User: My target is a DUF3052 domain-containing protein from Sphingomonas, and my binder is an 84-residue minibinder.

Target: MTMAYSGTSLAETLGLKPGIRCWFHNMPENVRAAIDPEGLSVEEQPTASDGLQCAHLFVTERDRLAREMAALRPLLATNGFIWVSWPQPGATMTTDLSLDIVRDVVRPAGLLESGLCAVDAEWSALKLVNRKD

Starting binder: SDEVKERIREYVRQVKELNYGEEAQGPLVEILYYVRNNPGFDSELKKQAREVWKKMMAVLGKDPERFRELVKEYIRIVEEILNQ

What is the site like?

Reply: It spans target strands carrying Trp86 and Leu116 to Ala118, loops around Thr8 and Pro89, and a helix bearing Leu99, Asp100 and Arg103. All structures and outcomes here are computed, with no assay behind them. Each trial edits the template, the best binder so far.

User: Does arginine 50 to glycine reduce binding?

Reply: No, binding is predicted to hold, and the template stays. Arg50, in the binder's third helix, only grazes target Pro89, Gly90 and Ala91. Glycine makes no steady contact, so those touches seem dispensable.

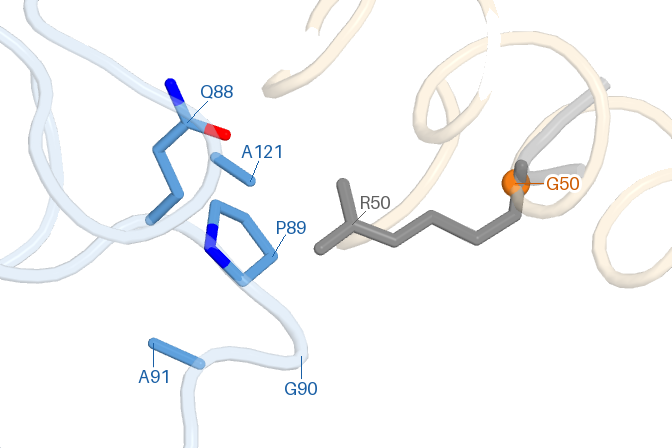
Arginine 50 to glycine near target Pro89 and Gly90, with the old side chain gray, the new orange and target residues blue. Throughout, dashed lines are the polar contacts of just the one model drawn; the discussion ignores those that don't recur across predictions.

User: Can I make glutamate 22 to alanine without losing binding?

Reply: No, predicted binding drops, so the edit is discarded. From a binder loop, Glu22 hydrogen-bonds to the backbone of target Thr8, which alanine's methyl cannot do. Binder Tyr33 also loses its bond to target Ser124.

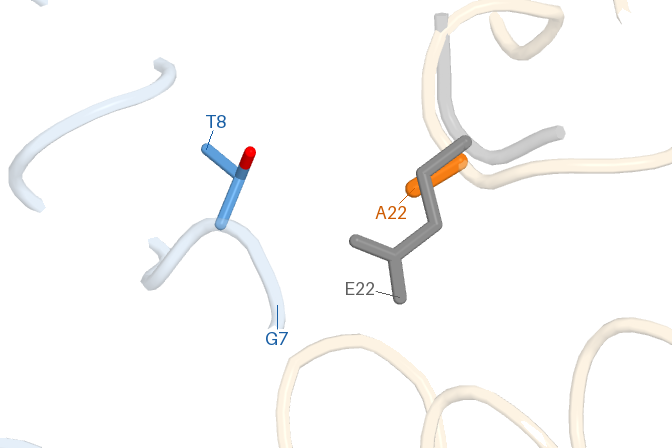
Glutamate 22 to alanine beside target Gly7 and Thr8.

User: Does glutamine 25 to leucine weaken binding?

Reply: Yes, sharply in the prediction, so Gln25 stays. In the binder's second helix, it rests against target Cys117 and hydrogen-bonds to the Ala118 backbone. Leucine has no amide for that bond, which may be why no reliable pose emerges.

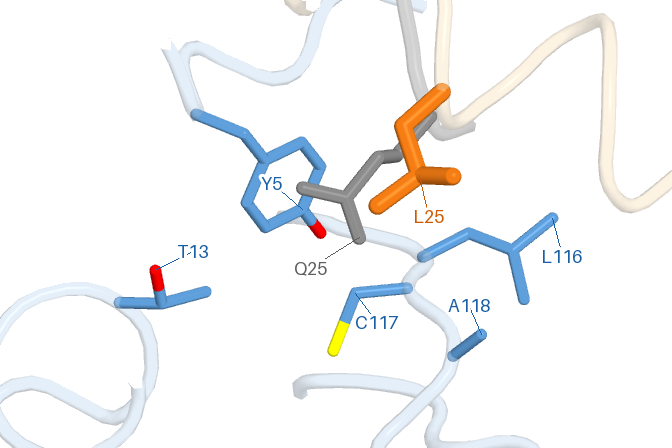
Glutamine 25 to leucine near target Cys117 and Ala118.

User: A colleague thinks glutamate 30 to tryptophan with arginine 36 to valine binds more poorly than the template. True?

Reply: Yes, the prediction is far poorer, and neither edit is kept. Both sit in the binder's second helix: Glu30 forms a salt bridge with target Arg103 and touches Leu116, while Arg36 lies against target Pro89. The variant has no dependable pose. Tryptophan's bulk or valine's short reach could be responsible.

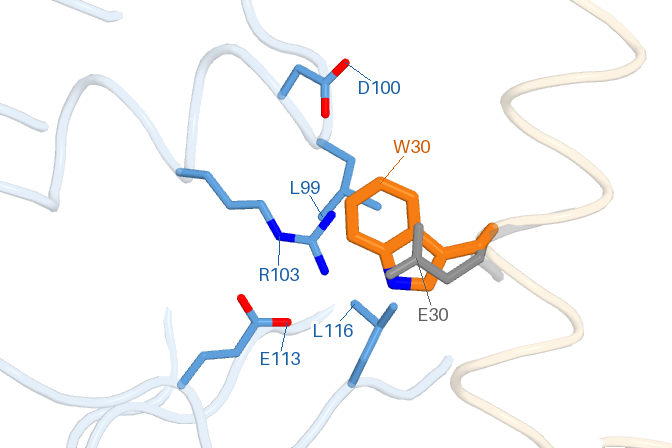
Glutamate 30 to tryptophan, laid onto the earlier pose, near target Arg103 and Leu116.

User: I'm thinking about glutamine 25 to phenylalanine with arginine 50 to valine. Worth it?

Reply: Probably not; binding is predicted to fall steeply, leaving the template unchanged. The binder cannot be placed with confidence. Since it tolerates glycine at 50, I suspect the loss of Gln25's bond to target Ala118, though this pair cannot establish that.

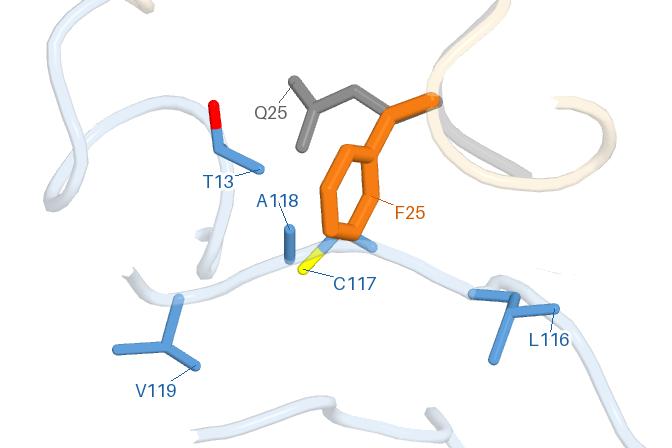
Glutamine 25 to phenylalanine, laid onto the earlier pose, near target Cys117 and Ala118.

User: Would glutamine 25 to tyrosine with arginine 36 to valine be a stronger or weaker candidate?

Reply: Much weaker, by prediction, so it is set aside. No convincing pose appears. Tyrosine can hydrogen-bond, but its ring probably cannot mimic glutamine against the target strand. Valine may also cost the contact with target Pro89.

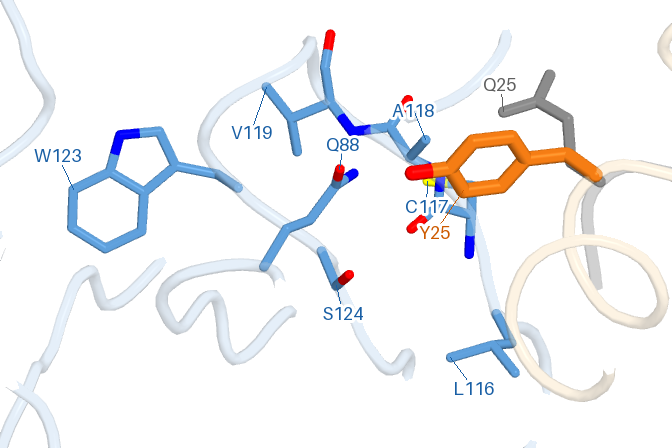
Glutamine 25 to tyrosine, laid onto the earlier pose, near target Cys117 and Ala118.

User: Does tyrosine 33 to phenylalanine reduce binding?

Reply: No, it increases predicted binding and becomes the template. In the binder's second helix, Tyr33 hydrogen-bonds to target Trp86, Ser124 and the Pro87 backbone. Phenylalanine gives those bonds up but still nestles against target Trp86, Pro89, Ser98 and Leu99. This largely nonpolar pocket apparently values the ring, while the hydroxyl may not repay the cost of burying it.

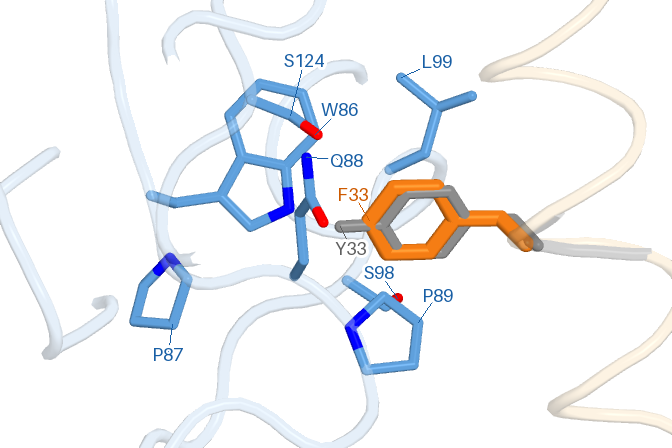
Tyrosine 33 to phenylalanine among target Trp86, Pro89, Ser98 and Leu99.

User: Can I make asparagine 19 to glycine without losing binding?

Reply: Yes, binding is expected to hold steady, so the template keeps Asn19. Neither residue makes lasting contact with the target from this binder loop.

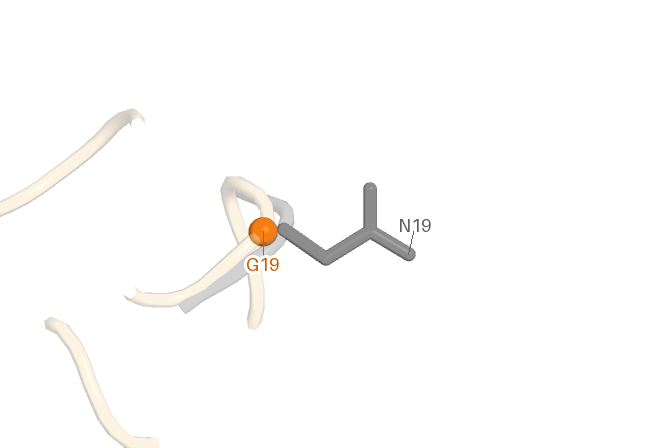
Asparagine 19 to glycine, with no target residue close enough to draw.

User: Does leucine 32 to valine weaken binding?

Reply: Yes, the predicted loss is large, so Leu32 stays. From the binder's second helix it packs against target Gln88 and Pro89, whereas the valine variant finds no trustworthy pose. Valine is shorter and less suited to helices, and either might matter.

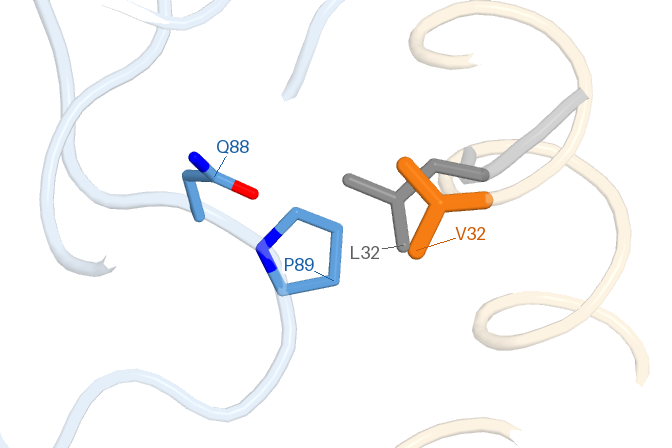
Leucine 32 to valine beside target Gln88 and Pro89.

User: My colleague expects leucine 32 to tyrosine to bind more poorly than the template. Do you agree?

Reply: Yes, it is predicted to bind far more poorly and is dropped. The binder adopts a different pose, with Tyr32 hydrogen-bonding to target Asp36 and touching target Gly39. The ring may not fit where leucine meets target Gln88 and Pro89.

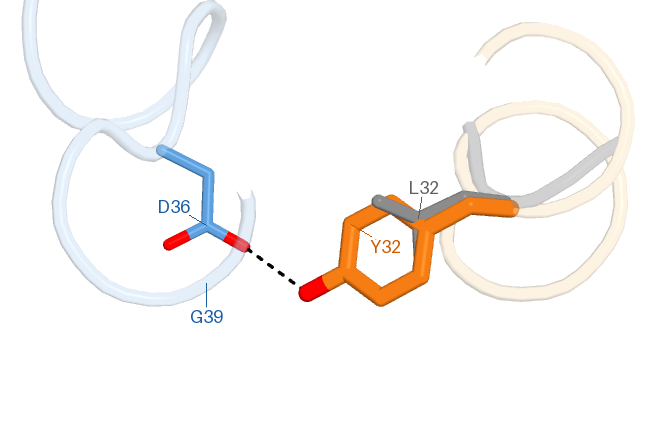
Leucine 32 to tyrosine near target Asp36 and Gly39, with the old binder laid onto the new pose.

User: Is glutamate 22 to asparagine worth trying?

Reply: Probably not; a large fall in binding is predicted, so Glu22 stays. Shorter and uncharged, asparagine merely brushes target Gly7 and Thr8 and misses the backbone bond. Binder Phe33 also loses contact with target Ser98. As with alanine, glutamate's reach or charge seems to be missed.

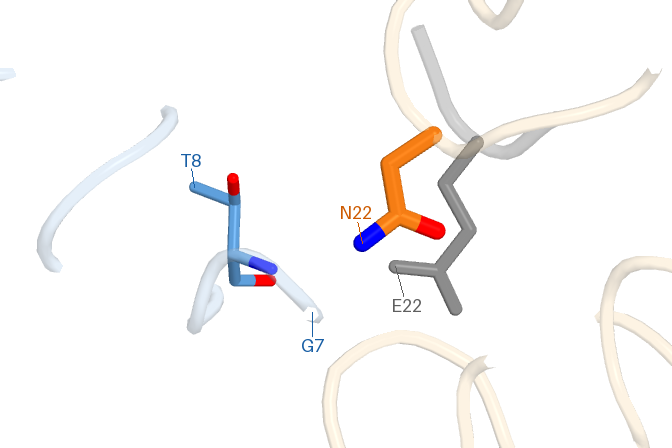
Glutamate 22 to asparagine beside target Gly7 and Thr8.

User: Would leucine 60 to asparagine be stronger or weaker?

Reply: Far weaker, the prediction suggests, so the template stands. Leu60, in a binder loop, hardly touches target Ala118, yet the variant has no reliable pose. The contacts don't explain this; leucine may support the binder's own fold.

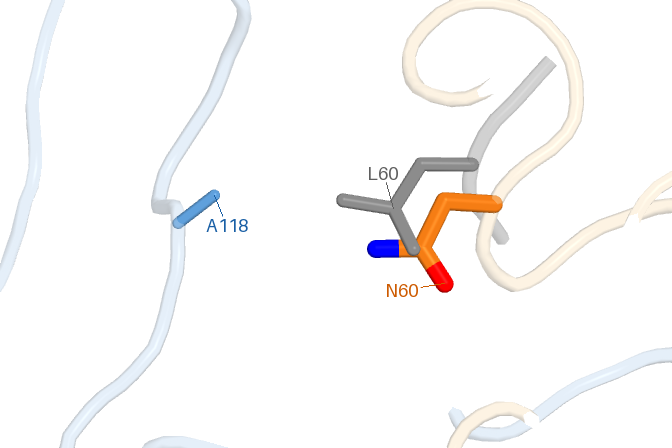
Leucine 60 to asparagine near target Ala118.

User: Does glutamate 30 to asparagine with asparagine 37 to aspartate reduce binding?

Reply: No, predicted binding rises, and both edits enter the template. Binder Asn30 trades the salt bridge with target Arg103 for a hydrogen bond and loses the Leu116 contact, but removes a negative charge near target Glu113. On the same helix, Asp37 hydrogen-bonds to target Ser98, which Asn37 only skims. Binder Tyr34 also gains packing and a hydrogen bond with target Asp100. Relieved repulsion may help, but neither edit can be credited alone.

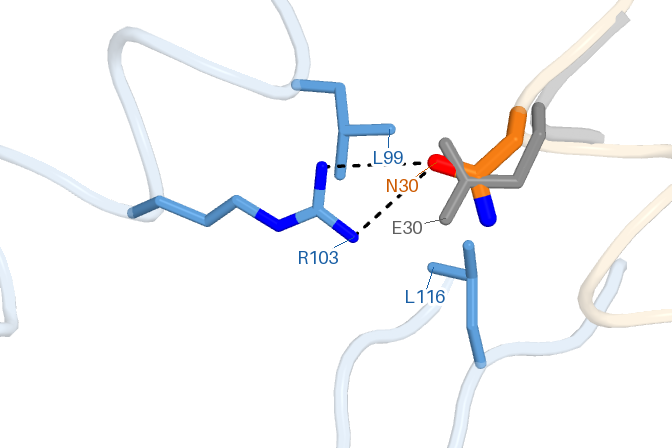
Glutamate 30 to asparagine near target Leu99, Arg103 and Leu116.

User: Can I make arginine 36 to glutamine without losing binding?

Reply: Yes, binding is predicted to improve, making this the template. Glutamine keeps arginine's packing against target Pro89, so that contact seems to need no charge. Binder Phe33 gains contact with target Gln88, while binder Asp37 loses its bond to target Ser98. The smaller side chain may let the helix settle better.

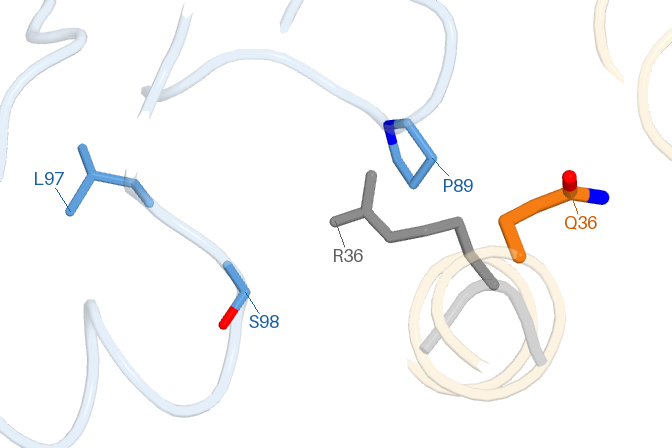
Arginine 36 to glutamine near target Pro89, Leu97 and Ser98.

User: Does glutamine 36 to histidine with lysine 62 to arginine weaken binding?

Reply: No, predicted binding looks unaffected, and the template stays. Histidine still rests on target Pro89, and binder loop position 62 still only grazes target Ser6 and Gly7. Binder Arg50 gains hydrogen bonds to the backbones of target Pro89 and Ala121, without evident net benefit.

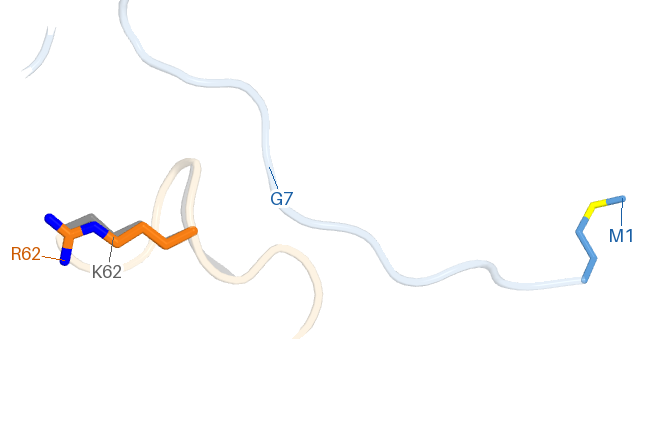
Lysine 62 to arginine near target Met1 and Gly7.

User: My colleague thinks leucine 32 to arginine with arginine 50 to phenylalanine binds more poorly than the template. Is that so?

Reply: Yes, predicted binding is lower, so neither is kept. Binder Arg32 touches target Pro89 and hydrogen-bonds to its backbone, while binder Phe50 leans on target Gly90. However, binder positions 32 and 33 both lose target Gln88, and binder Met57 loses target Asp120. That lost packing may outweigh the new contacts, though the edits cannot be separated.

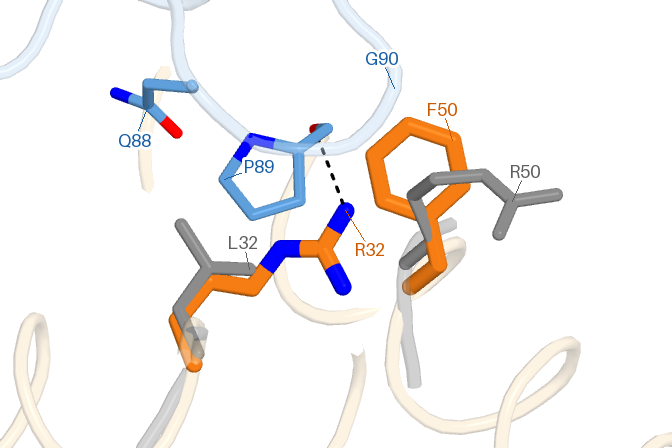
Leucine 32 to arginine and arginine 50 to phenylalanine near target Gln88, Pro89 and Gly90.

User: Which design is best overall?

Reply: The one combining tyrosine 33 to phenylalanine, glutamate 30 to asparagine, asparagine 37 to aspartate and arginine 36 to glutamine. It is predicted to bind far better than the start, with a confidently modelled interface.

Final binder: SDEVKERIREYVRQVKELNYGEEAQGPLVNILFYVQDNPGFDSELKKQAREVWKKMMAVLGKDPERFRELVKEYIRIVEEILNQ

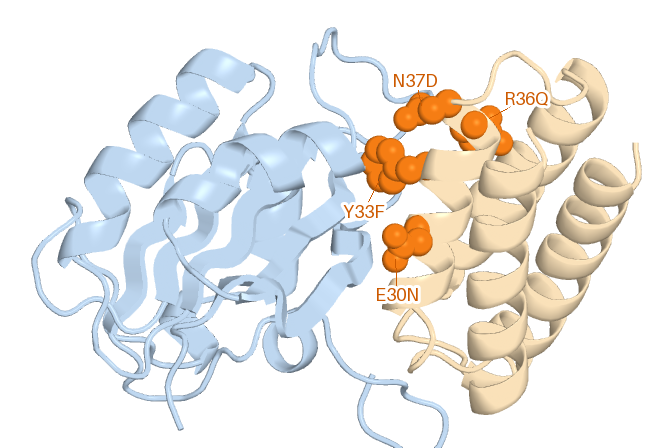
The final complex, with the target pale blue, the binder pale orange and side chains that differ from the start as orange spheres.

User: What does this target want from a binder?

Reply: The predictions favor an interface built on the binder's second helix: a plain aromatic ring at 33 against target Trp86 and Leu99, leucine at 32 and glutamine at 36 over target Pro89, and glutamine at 25 bonding to target Ala118. They also favor glutamate at 22 reaching target Thr8, leucine at 60, and, as a pair, asparagine at 30 and aspartate at 37.

Binder Gly26, Val29 and Met57 meet the target's strands, Tyr34 meets its Asp100, Trp53 its Gln88 and Pro64 its N-terminal loop, though no trial varies these. Binder positions 19 and 50 tolerate glycine.

The predictions argue against hydrophobic or aromatic replacements at 25, valine or tyrosine at 32, shorter neutral side chains at 22, and asparagine at 60. Extra hydrogen bonds alone do not guarantee better predicted binding.